User: The target is a bHLH domain-containing protein from Bilateria: MHDLNEALDDLRQAIPYAHGTSVRKLSKIATLLLARNHIVMQANAIEELRQTVKELQSKVEKLEKDDQHTLPC

The starting design is a 79-residue minibinder: DIEAIIILRGLATVIDIAISALTGDHSDDQRRNAAFGERLLENLLRRAEENAGDPAYRELARITRILLRIVRAVRRAMQ

Predicted structure:
Amino acid sequence: MHDLNEALDDLRQAIPYAHGTSVRKLSKIATLLLARNHIVMQANAIEELRQTVKELQSKVEKLEKDDQHTLPC
Amino acid sequence: DIEAIIILRGLATVIDIAISALTGDHSDDQRRNAAFGERLLENLLRRAEENAGDPAYRELARITRILLRIVRAVRRAMQ
Repeated sequence: MHDLNEALDDLRQAIPYAHGTSVRKLSKIATLLLARNHIVMQANAIEELRQTVKELQSKVEKLEKDDQHTLPC
Repeated sequence: DIEAIIILRGLATVIDIAISALTGDHSDDQRRNAAFGERLLENLLRRAEENAGDPAYRELARITRILLRIVRAVRRAMQ
């Protein structure tokens, strides 16, 4: 099972964490749990940003409707 | 951004499957879940690669490939 240990090592390096714990001390399960938590936090952060962008886009569209009377021919 | 959310949530689901497979006694349900997880990862990899012009999606593809290797290794151990 060299493949599993190598893939887990690659995953440990791909997730950013610095909690004073050596990467080599993390168990297989601890590595997966940290990666899952990181992935979930990223998805939630992106969703929050997407909602904010939608709100700003709505405000911009409202301002653009105020210019309807100035359309050139 | 919508595709990134879909990929990230799919990756989280697959990680839960991998944890269950590593902690359980290789039941038929766990084998079916692991097979589903592998197919899901292949689909998510395709989605990420279709957007590889964006560096964020290239990084998602890299993580997806790592998880695919993990699930394939776990499935071999379940045989």

How does it sit on the target?

Advisor: All structures and outcomes here are computed, not measured. The binder lays its first and third helices against a helical target. In helix 1, I5, L8, L11, I15, I19, L22 and T23 cover a largely hydrophobic strip from target I29 to E47. In helix 3, I66, I70 and A73 cover target L4, A7, L8 and L11. Binder D16, R69 and R76 form salt bridges with target R36, D10 and D3, respectively.

User: Does the mutation A4S hurt predicted binding?

Advisor: No, predicted binding is essentially unchanged. Alanine and serine at this helix 1 position both just graze target I46, and the hydroxyl finds no target partner. The starting sequence remains the working design.

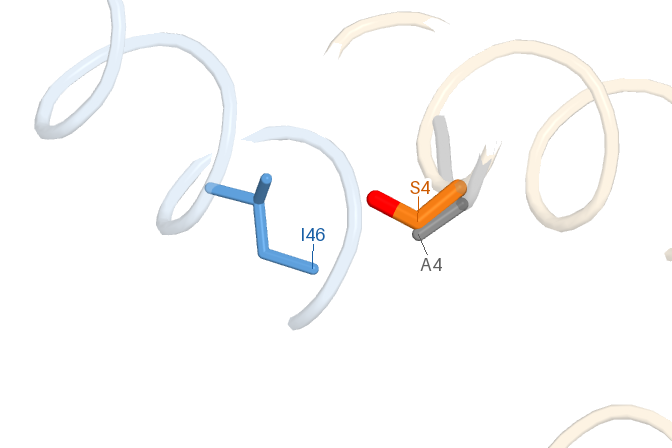
A4S is shown beside target I46, with the old side chain gray, the new one orange and target residues blue. The close-ups each come from a single predicted structure, whose polar contacts are dashed; the discussion ignores those that don't recur across predictions.

User: What does A4S/E59H do to predicted affinity?

Advisor: It raises predicted affinity, and the pair enters the working design. Binder S4 still grazes target I46. In helix 3, E59 has no stable target contact, whereas H59 brushes target A14. Binder R9 and R62 also gain packing against target A43 and A14, respectively. Since A4S alone is neutral, E59H probably makes the difference.

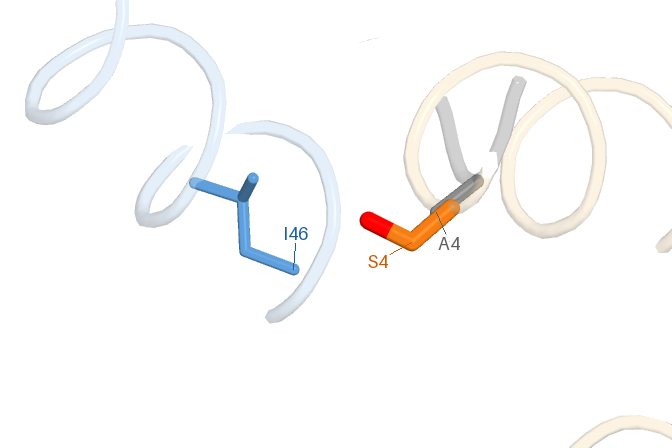
A4S is shown with target I46.

User: If I2R were made, would modelled binding suffer?

Advisor: No, it is predicted to hold steady. In the binder's opening loop, either residue rests against target R50. Arginine brings a like charge close to it without adding a partner, and is not kept.

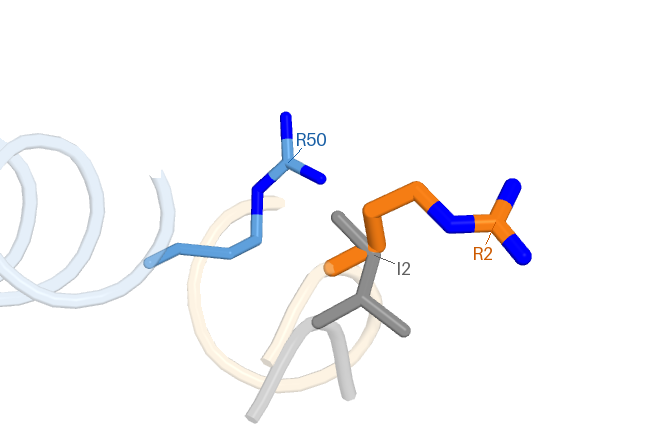
I2R is shown with target R50.

User: Would I2L/L67K likely compromise the binder's hold?

Advisor: Yes, the predicted hold is far weaker. Beforehand, binder I2 lies against target R50, and L67 in helix 3 brushes target L11. The mutant cannot be placed reliably, so its contacts are unknown. Lysine may put a charge in hydrophobic surroundings, but this trial does not separate the mutations.

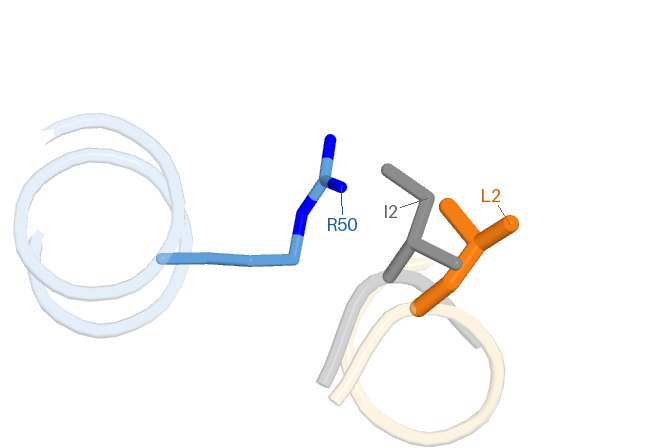
I2L is shown with target R50.

User: Does L8Y/I70Q hurt modelled binding?

Advisor: Yes, it is predicted to hurt badly. Binder L8 sits against target I39, Q42 and A43, and binder I70 against target L4, A7 and L8. No trustworthy complex emerges for the mutant. Tyrosine may be too bulky, glutamine too polar for its hydrophobic patch, or both.

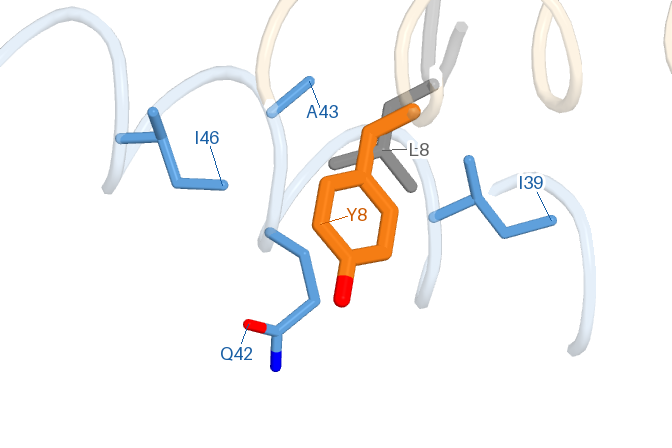
L8Y is shown with target I39, Q42, A43 and I46.

User: What does D16F/I63V do to computed affinity?

Advisor: It lowers computed affinity sharply and leaves the binding arrangement uncertain. Binder D16 pairs with target R36, a salt bridge phenylalanine cannot make. Binder I63, in helix 3, meets target A14 and I15, and valine has less reach. Either loss could matter.

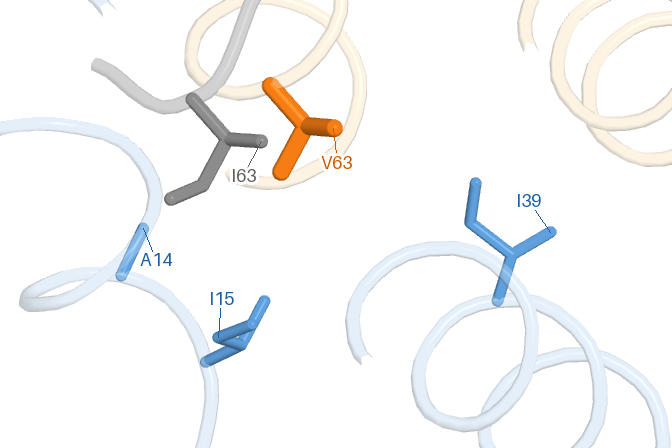
I63V is shown with target A14, I15 and I39.

User: If L8M/I15V were made, would predicted binding suffer?

Advisor: Yes, binding is expected to suffer. Methionine at binder position 8 keeps target Q42 and A43 but trades I39 for I46. Valine at binder position 15 keeps target L32 and R36 but loses A35. Thinner packing along the middle of the strip is a plausible cause.

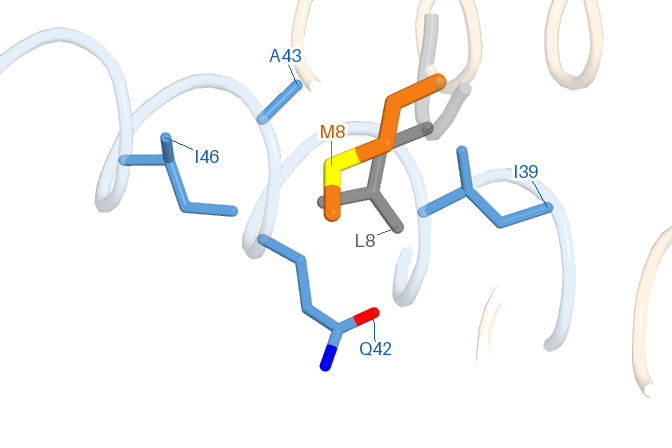
L8M is shown with target I39, Q42, A43 and I46.

User: Would L8G/D29E likely compromise the hold?

Advisor: Unlikely; the predicted hold tightens greatly, and both mutations join the working design. Where binder L8 presses on target I39, Q42 and A43, glycine only skims I39 and A43. Binder position 29, in helix 2, has no lasting target contact before or after.

Binder S4 now hydrogen-bonds to the backbone of target A43 and packs against A43 and I46, while binder I5 loses target I46 and binder R9 loses target A43. Removing the leucine may let helix 1 settle closer, though D29E cannot be ruled out as a contributor.

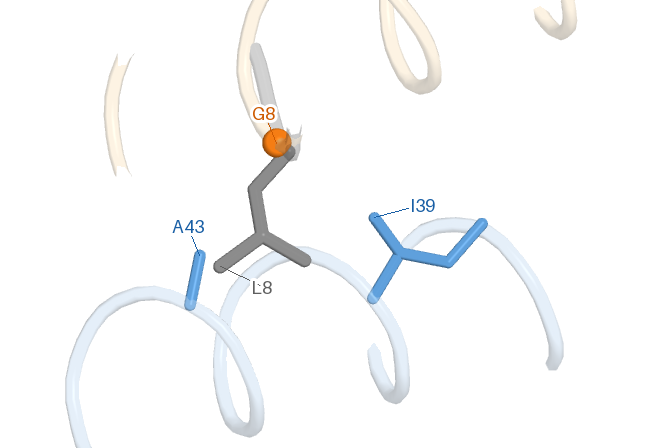
L8G is shown with target I39 and A43, with the old binder laid onto the new pose.

User: Does H59K/I70F hurt predicted binding?

Advisor: Yes, predicted binding falls steeply, with no dependable placement. In the working design, binder H59 now hydrogen-bonds to target H38 and leans on Q42, while binder I70 fits against target L4, A7 and L8. Lysine may miss that hydrogen bond, and phenylalanine, although hydrophobic, may be the wrong shape.

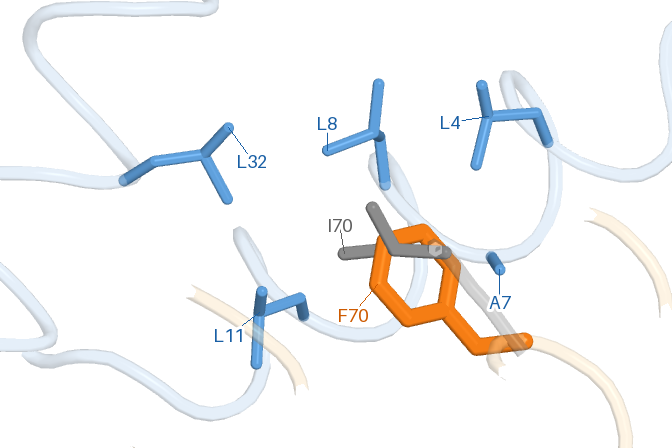
I70F is shown with target L4, A7, L8, L11 and L32.

User: What does D1G/I66G do to modelled affinity?

Advisor: It lowers modelled affinity greatly. Binder D1, in the opening loop, forms a salt bridge with target R50, and binder I66 covers target A7, D10 and L11. The mutant's contacts are unresolved, but glycines offer neither charge nor side-chain packing, and one within helix 3 may destabilize it.

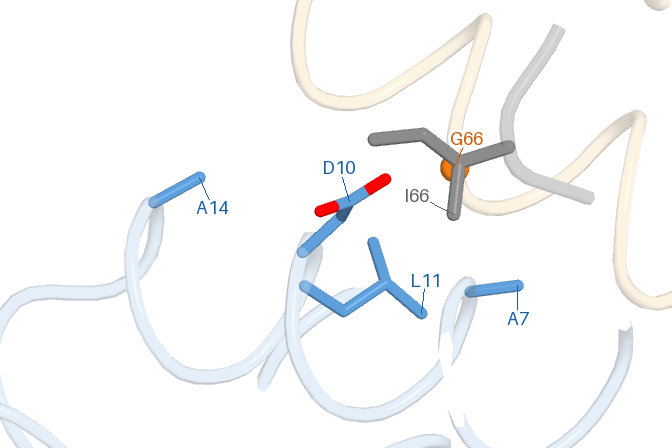
I66G is shown with target A7, D10, L11 and A14.

User: If I2R were made on the present working design, would predicted binding suffer?

Advisor: No, predicted binding actually improves, and R2 is carried forward. Binder I2 now only grazes target E47, whereas arginine packs against that acidic residue, although target R50 remains close. The mutation is neutral in the earlier trial, so the intervening changes probably bring a useful partner within reach.

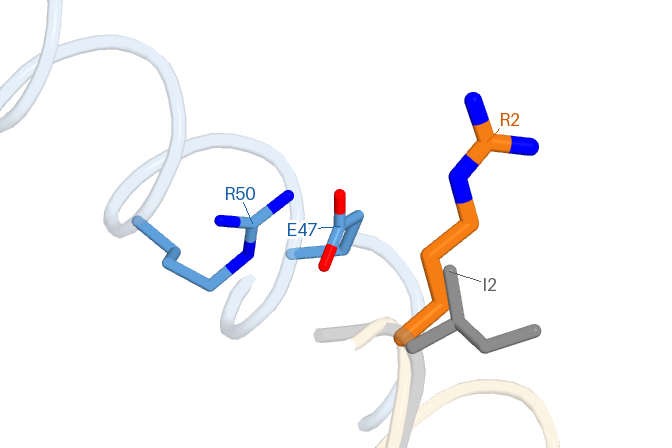
I2R is shown with target E47 and R50.

User: Would I5A/H59L likely compromise the hold?

Advisor: Yes, the modelled hold loosens greatly. Binder I5 lies against target A43, N44 and E47, and alanine keeps none of these contacts. Leucine at binder position 59 still meets target Q42 but cannot make histidine's hydrogen bond to target H38. Both losses may contribute.

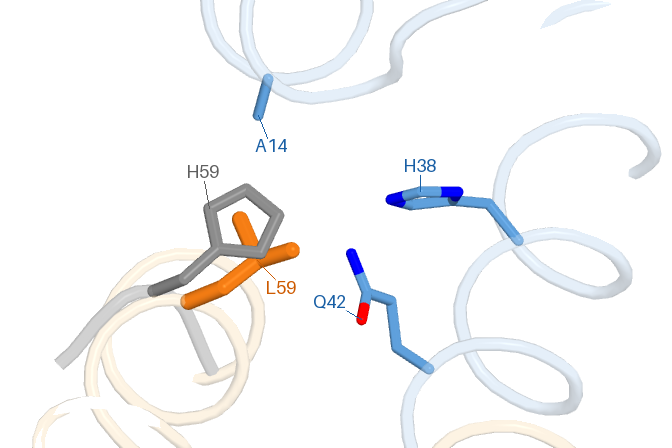
H59L is shown with target A14, H38 and Q42.

User: Does L67Y hurt computed binding?

Advisor: Yes, computed binding is far worse. Binder L67 lightly touches target L11, L32 and I39, and with tyrosine there is no reliable bound arrangement. A large ring carrying a hydroxyl probably fits poorly into this nonpolar junction between the target's helices.

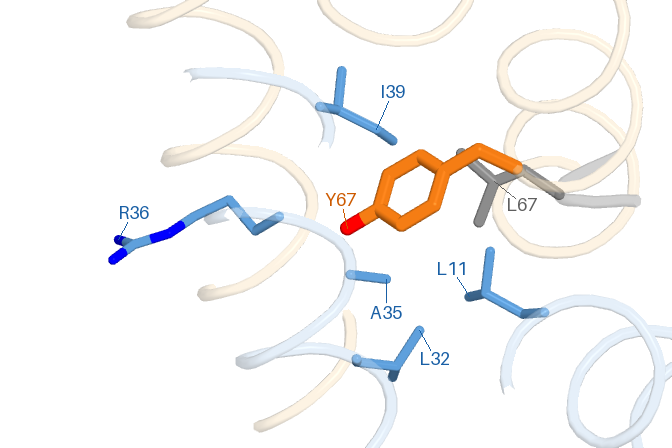
L67Y is shown with target L11, L32, A35, R36 and I39.

User: What does R62K do to predicted affinity?

Advisor: Nothing meaningful; predicted affinity holds steady. In helix 3, binder R62 rests on target A14, while lysine keeps the charge and only brushes it. That packing seems to matter little. The working design retains arginine.

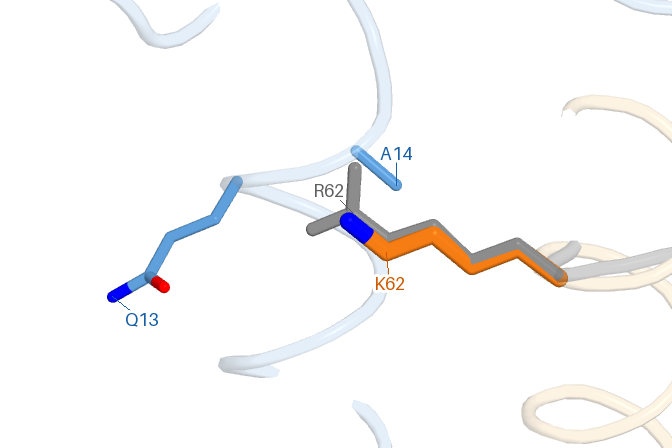
R62K is shown with target Q13 and A14.

User: If R2M/Y57H were made, would modelled binding suffer?

Advisor: Yes, it is predicted to suffer greatly. Methionine at binder position 2 lacks arginine's charge and reduces its packing on target E47 to a light touch. In helix 3, binder Y57 lies against target I46, whereas the smaller histidine only skims I46 and R50. Together they appear to loosen this end of the interface.

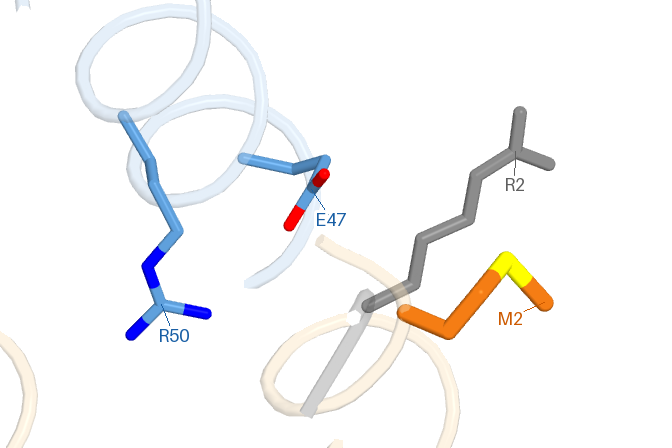
R2M is shown with target E47 and R50.

User: Would S4W/I15Y likely compromise the hold?

Advisor: Yes, the expected hold is far weaker. Tryptophan at binder position 4 keeps target I46 but loses serine's hydrogen bond and packing with target A43. Tyrosine at binder position 15 keeps target L32, A35 and R36 and adds I39. Binder H59 gains a hydrogen bond to target Q42, but binder I5 and Y57 lose target A43 and I46, respectively. The added bulk may disturb the close fit despite the new contacts.

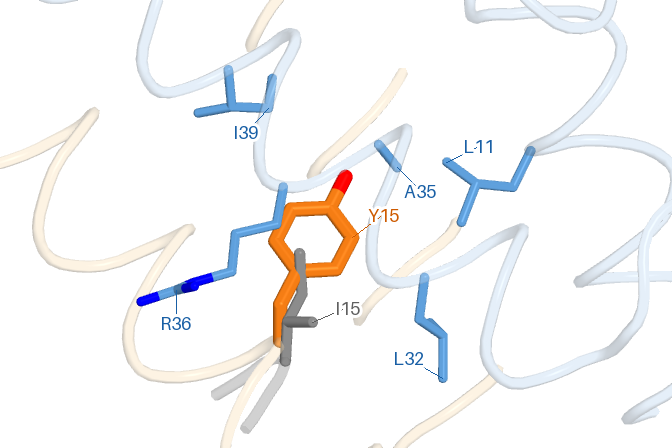
I15Y is shown with target L11, L32, A35, R36 and I39.

User: Does L67F hurt predicted binding?

Advisor: Yes, predicted binding drops severely. Leucine's light contacts with target L11, L32 and I39 give way to a complex too uncertain to interpret. Phenylalanine lacks tyrosine's hydroxyl and also fares badly, which points to the ring's size or shape.

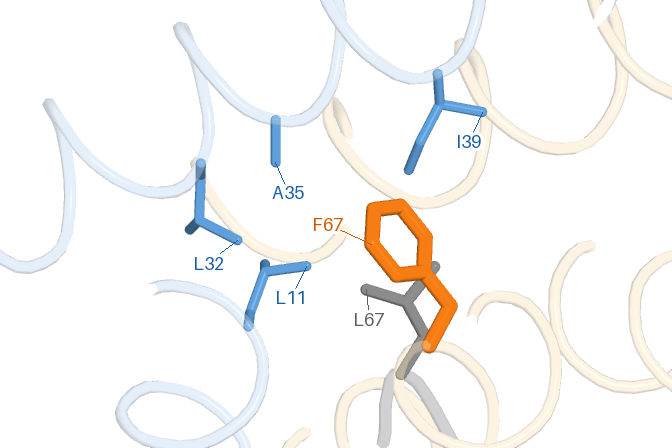
L67F is shown with target L11, L32, A35 and I39.

User: What does D16K/I63S do to computed affinity?

Advisor: It lowers computed affinity greatly, and the mutant has no well-defined position on the target. Binder D16 pairs with target R36, which lysine would be expected to repel. Binder I63 now sits against target I39, a poor match for small, polar serine. The trial cannot apportion the damage.

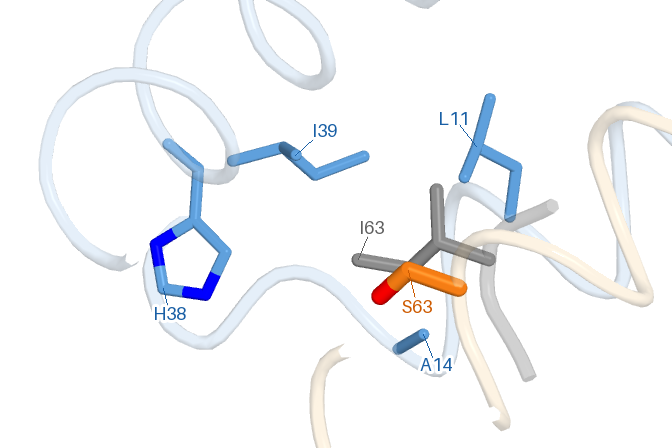
I63S is shown with target L11, A14, H38 and I39.

User: If L67S were made, would modelled binding suffer?

Advisor: Yes, modelled binding suffers heavily. Serine loses leucine's light contacts with target L11, L32 and I39, and binder T23 comes away from target I29. With both aromatic rings and a small polar residue disfavored, leucine probably acts as a fitted spacer, perhaps also supporting the binder's own fold.

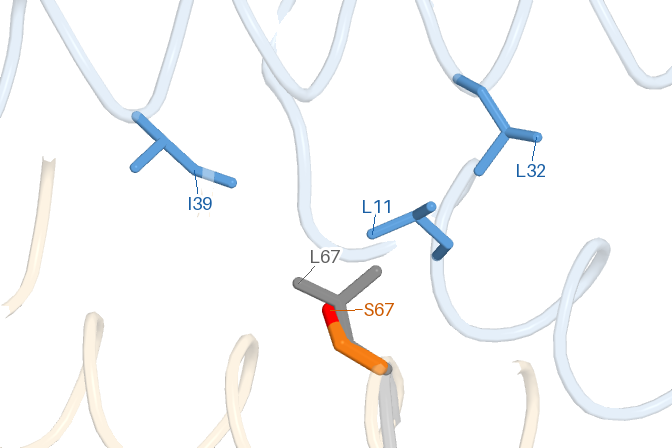
L67S is shown with target L11, L32 and I39.

User: Which design comes out best overall?

Advisor: The one carrying I2R/A4S/L8G/D29E/E59H. It is predicted to bind far better than the start, with a confidently modelled interface.

Its sequence is: DRESIIIGRGLATVIDIAISALTGDHSDEQRRNAAFGERLLENLLRRAEENAGDPAYRHLARITRILLRIVRAVRRAMQ

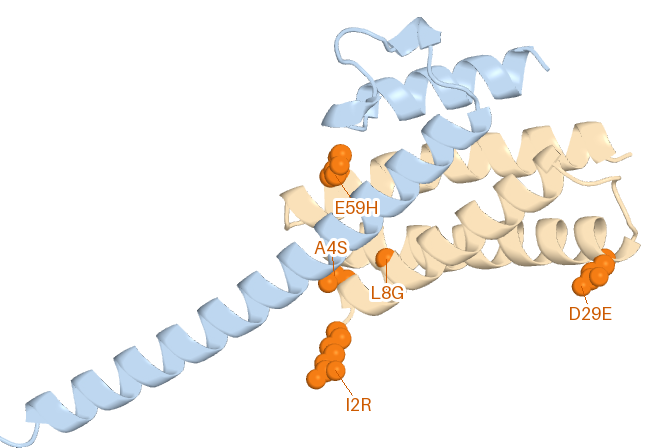
The final complex is shown with the target pale blue, the binder pale orange and the side chains that differ from the start as orange spheres.

User: What does this target want from a binder?

Advisor: The predictions favor closely fitted aliphatic side chains across the center. Binder L11, I15, I19, L22 and I63 cover the strip from target I29 to I39, while binder I66 and I70 cover target L4, A7, L8 and L11. Leucine at binder position 67 has the most direct support, despite its light contacts.

Polar partners border that center: binder D16 for target R36, binder H59 for target H38, and binder R69 and R76 for target D10 and D3. Near target A43 to E47, the favored binder combines small S4 and G8 with packing from I5 and Y57, and R2 helps in that setting.

The predictions argue against aromatic residues or serine at binder position 67. More tentatively, because those mutations come in pairs, they discourage large rings at binder positions 4, 8, 15 and 70, trimming I5, I63 or I66, and giving up the acid at 16 or the histidine at 59.